The target was an HTH cro/C1-type domain-containing protein.

Target sequence: MTEKDDVRLIEPSHPGGFVKQEILAPHGLSVTEAADVLGVTRPALSALLNERAHLSPDMALRLEMAFGVSMETLMRMQNDYDISLARKRASRIRVRPYQGKPVDPLDPIARTGR

Starting nanobody, numbered sequentially along the chain: EVQVVESGGGLVQPGGSLRLSCAASGFSFEDDLISVGWYRQAPGNQHERVAIITYGGIAVYPDSVKGRFTISRDNAKNTGYLQMNSLKSEDTAVYYCAAINILIPIGTYWGQGTQVTVSS

All structures and outcomes here were computed predictions, with no experimental confirmation.

## Variant 1

In a word, the prediction for Y55D/I58W was worse, and by far. In the starting binder's CDR2, Y55 lay against target F67 and G68, and I58 against target V37 and A66. The variant could not be placed reliably. A charge beside this nonpolar patch or the bulk of tryptophan may have been responsible.

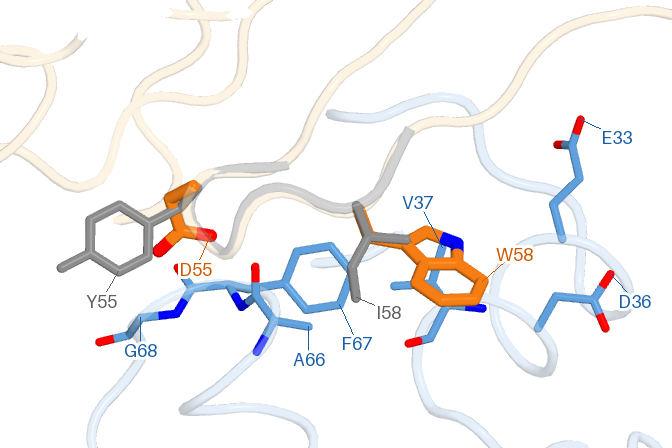
Y55D/I58W overlaid on the starting pose near target V37, A66, F67 and G68, with old side chains gray, new ones orange and target residues blue. In every panel, a dashed line is a polar contact in that particular model; some don't hold up in repeat predictions, and the text doesn't count them.

## Variant 2

The predicted affinity of S35I/I106T fell far below that of the current lead, still the starting design. Binder S35 had hydrogen-bonded to target H27, and binder I106 had touched target E22. No dependable complex emerged, plausibly in part because an isoleucine side chain cannot form that hydrogen bond.

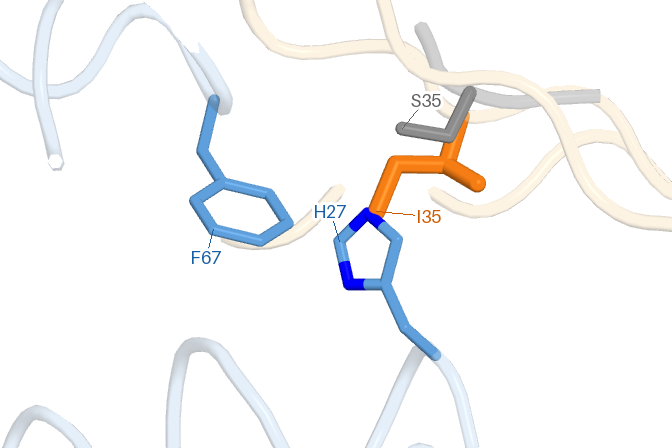
S35I overlaid on the starting pose, beside target H27 and F67.

## Variant 3

Y55V/I102K was modelled as a much weaker binder than the current lead. I102 in CDR3 had rested on target P26 and V69, nonpolar partners that probably suit lysine poorly. The variant also lacked the aromatic ring next to target F67, and its binding mode was uncertain.

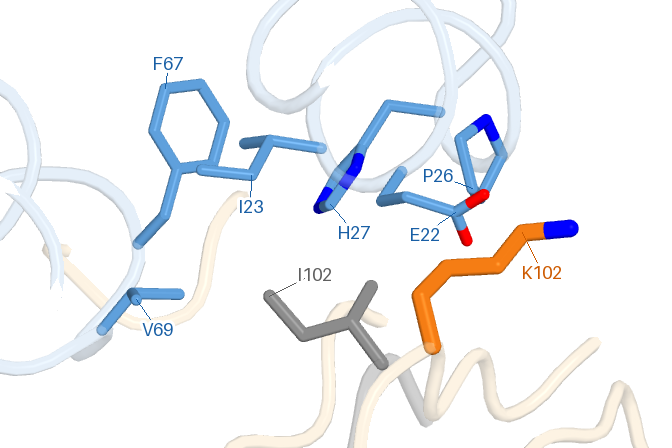
I102K overlaid on the starting pose, near target I23, P26, H27 and V69.

## Variant 4

S35D/I52A/I102V seemed to hurt predicted binding severely. Binder S35 and I52 had both contacted target H27, and binder I102 had covered neighboring target P26. With no trustworthy pose the cause stayed open, but adding a charge while shortening two nonpolar side chains may have undone the fit around the histidine.

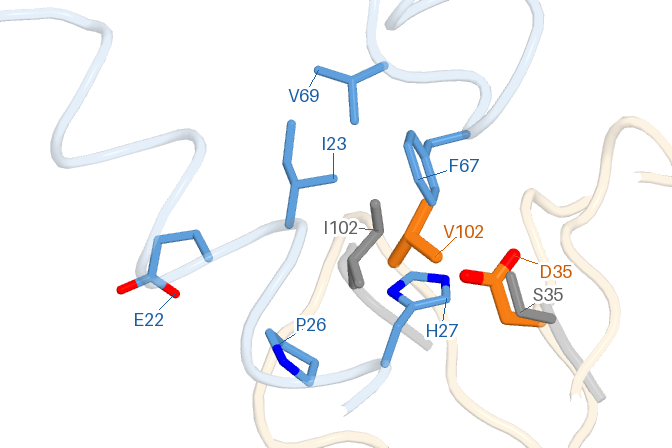
S35D and I102V overlaid on the starting pose, near target P26, H27 and V69.

## Variant 5

The prediction for L33W/I106H came down to two words: far worse. Binder L33 had sat against target G68, and binder I106 against target E22. Glycine lets a partner approach the backbone closely, and tryptophan may have been too large there, although no reliable structure showed this.

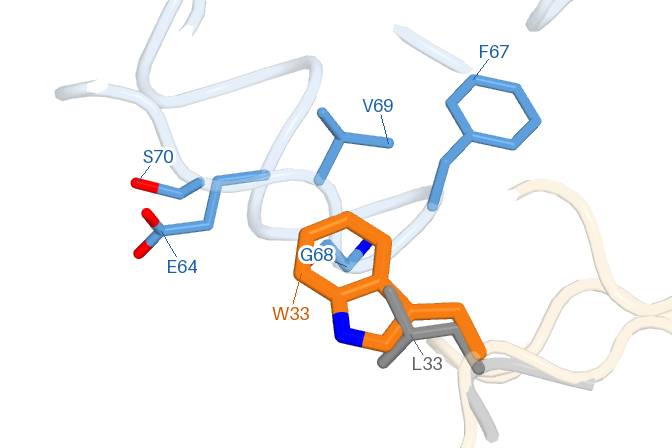
L33W overlaid on the starting pose, near target F67, G68 and V69.

## Variant 6

Y55I/G56V/I58Q sharply diminished computed affinity relative to the current lead. Binder G56 had made a backbone hydrogen bond with target A66, while binder Y55 and I58 covered the surrounding nonpolar surface. The variant found no convincing position. Valine may have distorted the loop at 56, though either other edit could have weakened its packing.

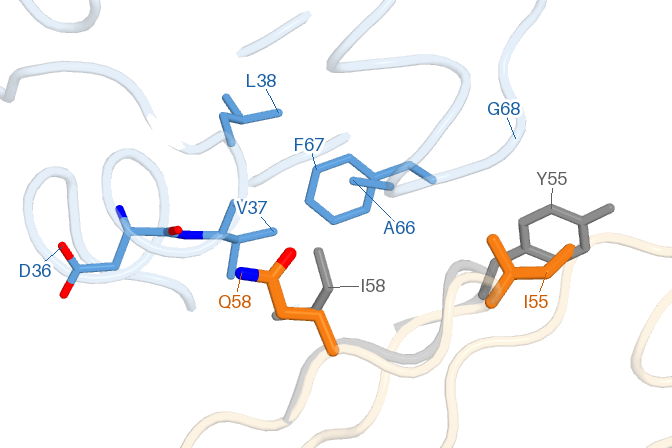
Y55I and I58Q overlaid on the starting pose, near target V37, A66, F67 and G68.

## Variant 7

L33N/S35T/I100H was predicted to bind far more weakly than the current lead. Polar side chains replaced binder L33, which had met target G68, and binder I100, which had met target P26 and H27. Lost hydrophobic contact was one possible cause and crowding by the binder's T35 another, but the new contacts could not be assigned.

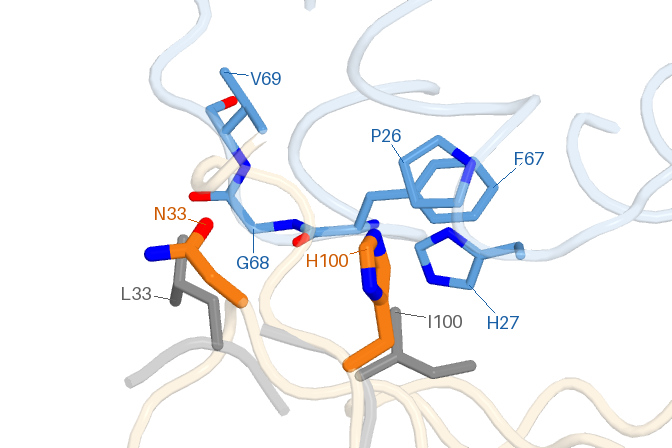
L33N and I100H overlaid on the starting pose, near target P26, H27 and G68.

## Variant 8

I52N/T54L appeared very harmful to modelled binding. Binder I52 had leaned on target H27, while binder T54 touched target F67 and hydrogen-bonded to the backbone of target A66. No credible pose remained. Asparagine may have been too polar at 52, or leucine too large at 54.

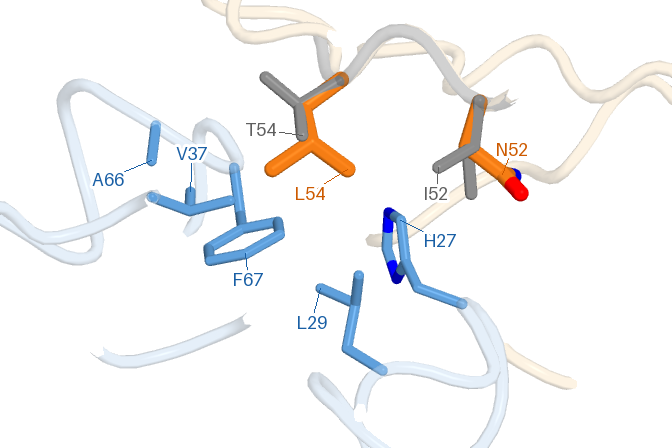
I52N/T54L overlaid on the starting pose, near target H27, A66 and F67.

## Variant 9

In a word, the prediction for L33I/I52V/I102L was better, and it became the current lead. Binder I33 still met target G68, and binder V52 still met target H27. Binder L102 kept target P26 and V69 and also reached H27. All three edits preserved aliphatic character, and fuller coverage of the histidine may have helped, though no edit was tested alone.

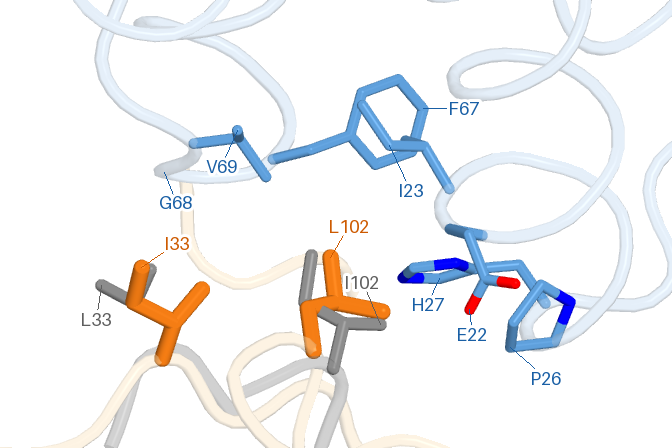
L33I and I102L, with target P26, H27, G68 and V69.

## Variant 10

I33K/V52I/T54V improved predicted affinity over the current lead, and all three edits were carried forward. Binder K33 and I52 kept the contacts with target G68 and H27, respectively. Binder V54 gave up threonine's hydrogen bond but nestled against target V37 and A66 as well as F67. Target A66 gained a backbone hydrogen bond with binder Y55 and lost contact with binder I58.

Valine has nearly the shape of threonine, with a methyl in place of the hydroxyl. It may have suited this nonpolar patch better, although the gain belonged to the edits as a group.

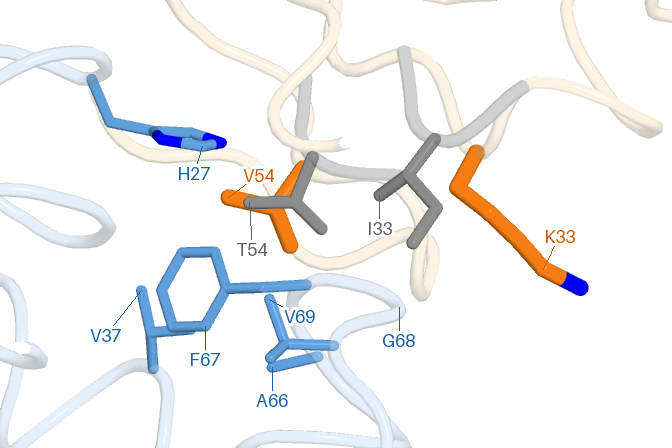
I33K and T54V, with target V37, A66, F67 and G68.

## Variant 11

S35T/I52L/V54I was modelled as a much weaker binder than the current lead. Binder T35 kept the hydrogen bond to target H27, and binder L52 added contact with target L29. Binder I54 held target V37 and F67 but lost A66, and the backbone bond from binder Y55 to that residue disappeared. The larger side chain at 54 may have pushed CDR2 out of position.

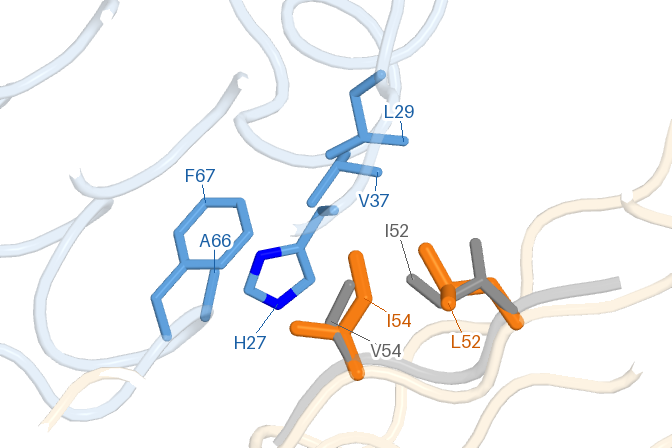
I52L and V54I, with target H27, L29, V37, A66 and F67.

## Variant 12

S35E/Y55S/V60L seemed to damage predicted binding badly. It put a long acidic side chain where binder S35 had bonded to target H27, removed the ring lying on target F67 and G68, and enlarged binder V60 beside target L29 and E33. Any of these could have mattered, and the modelled complex was too uncertain to separate them.

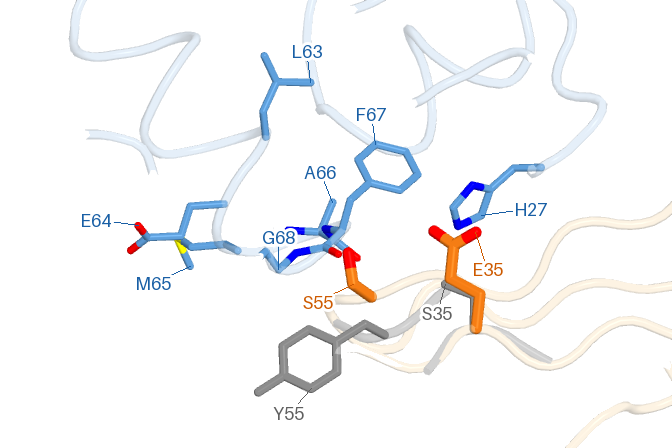
S35E and Y55S overlaid on the current lead's pose, near target H27, A66, F67 and G68.

## Variant 13

Summed up in a word, I52L/L102I was better in the prediction, and it became the current lead. Binder L52 reached target L29 as well as H27, while binder I102 kept leucine's partners, target I23, P26, H27 and V69. Framework R49 gained a hydrogen bond to the backbone of target H27, and binder L103 came to touch target V69.

Leucine's different branching may have improved the fit at 52. Since variant 11 also carried I52L, its loss more likely involved S35T or V54I, although the two designs differed at 102 as well.

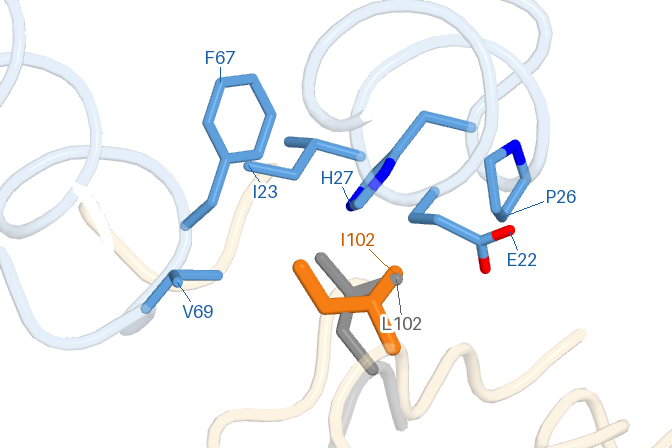
L102I, with target I23, P26, H27 and V69.

## Variant 14

With S35L/I58D/L103V, expected affinity dropped far below the current lead's. The edits removed the hydroxyl bonded to target H27, set a charge where binder I58 had met target V37, and shortened a side chain touching target V69. Each was a plausible cost, and the variant had no well-defined placement.

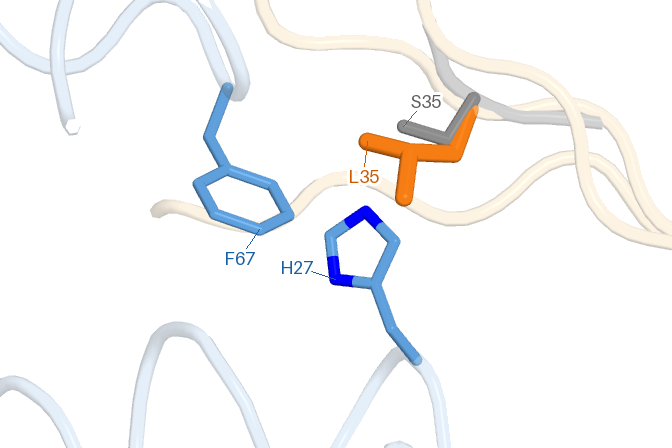
S35L overlaid on the current lead's pose, beside target H27 and F67.

## Variant 15

Y55V/G56E/I102T was predicted to be a far weaker binder than the current lead. Binder Y55 and G56 had both made backbone bonds to target A66, and binder I102 had covered target I23, P26, H27 and V69. The new pose was unreliable. A reshaped CDR2, or a smaller and more polar residue at 102, could have explained the loss.

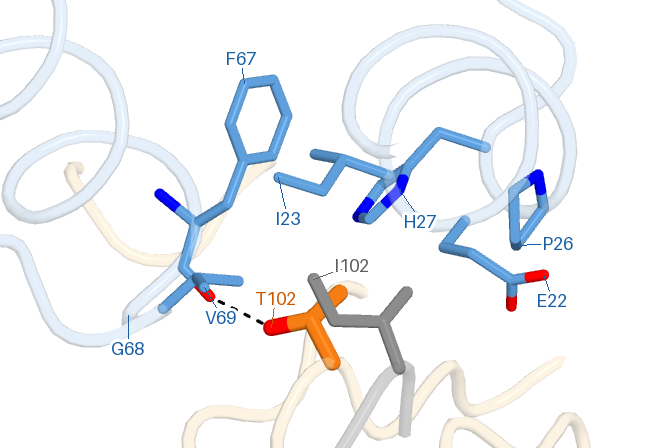
I102T, with target I23, P26, H27 and V69.

## Variant 16

K33L/S35T seemed to hurt predicted binding, and the current lead was kept. Binder L33 still touched target G68, and binder T35 still hydrogen-bonded to target H27. The losses lay in CDR3, where I100 parted from target H27 and L103 from target V69. A small shift of the binder may have been responsible, since contacts at the edited positions did not explain the result.

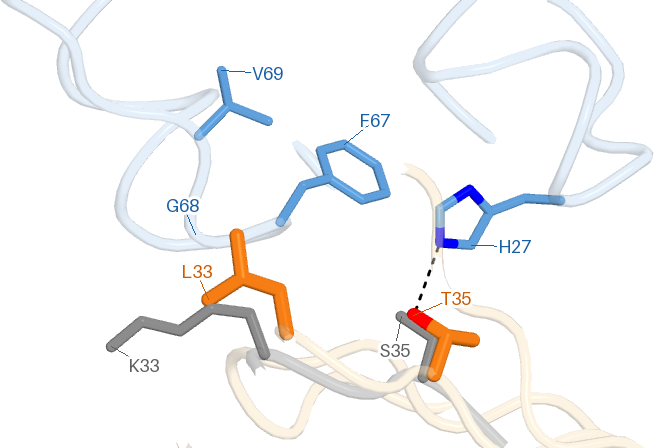
K33L/S35T, with target H27, F67, G68 and V69.

## Best design and what the target favored

Variant 13 was the best overall. It differed from the start by L33K/I52L/T54V and was predicted to bind far better.

Its sequence: EVQVVESGGGLVQPGGSLRLSCAASGFSFEDDKISVGWYRQAPGNQHERVALIVYGGIAVYPDSVKGRFTISRDNAKNTGYLQMNSLKSEDTAVYYCAAINILIPIGTYWGQGTQVTVSS

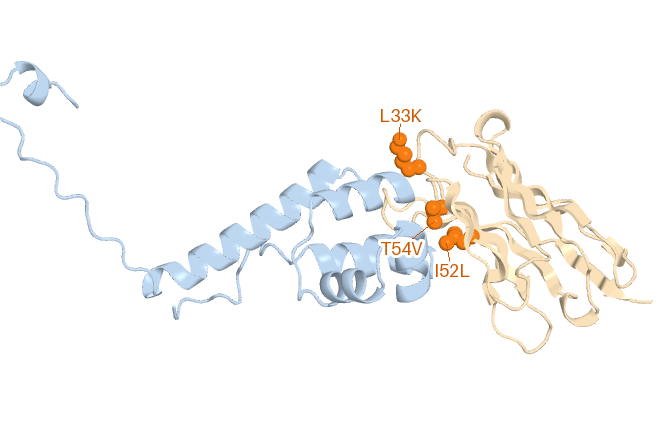
The whole final complex, with the target pale blue, the binder pale orange and the side chains that differ from the start as orange spheres.

The predictions favored a close, mostly nonpolar fit around target H27. Binder S35 supplied a small hydrogen-bonding side chain, and aliphatic L52, I100 and I102 surrounded the histidine while reaching target I23, P26 and L29. Framework R49, which was never edited, bonded to the backbone of target H27 and G28 and formed a salt bridge with target E33.

At the patch formed by target V37 and A66 through V69, the predictions favored a binder with compact V54, aromatic Y55, G56 and nonpolar I58 and L103, with the backbone at 55 and 56 bonded to target A66. Binder position 33 was more permissive, as leucine, isoleucine and lysine all met target G68.

The predictions argued against replacing binder S35, Y55 or G56, going larger than valine at 54, or placing polar residues at 52, 58, 100 or 102. Because every variant combined edits, these preferences for individual positions remained inferences.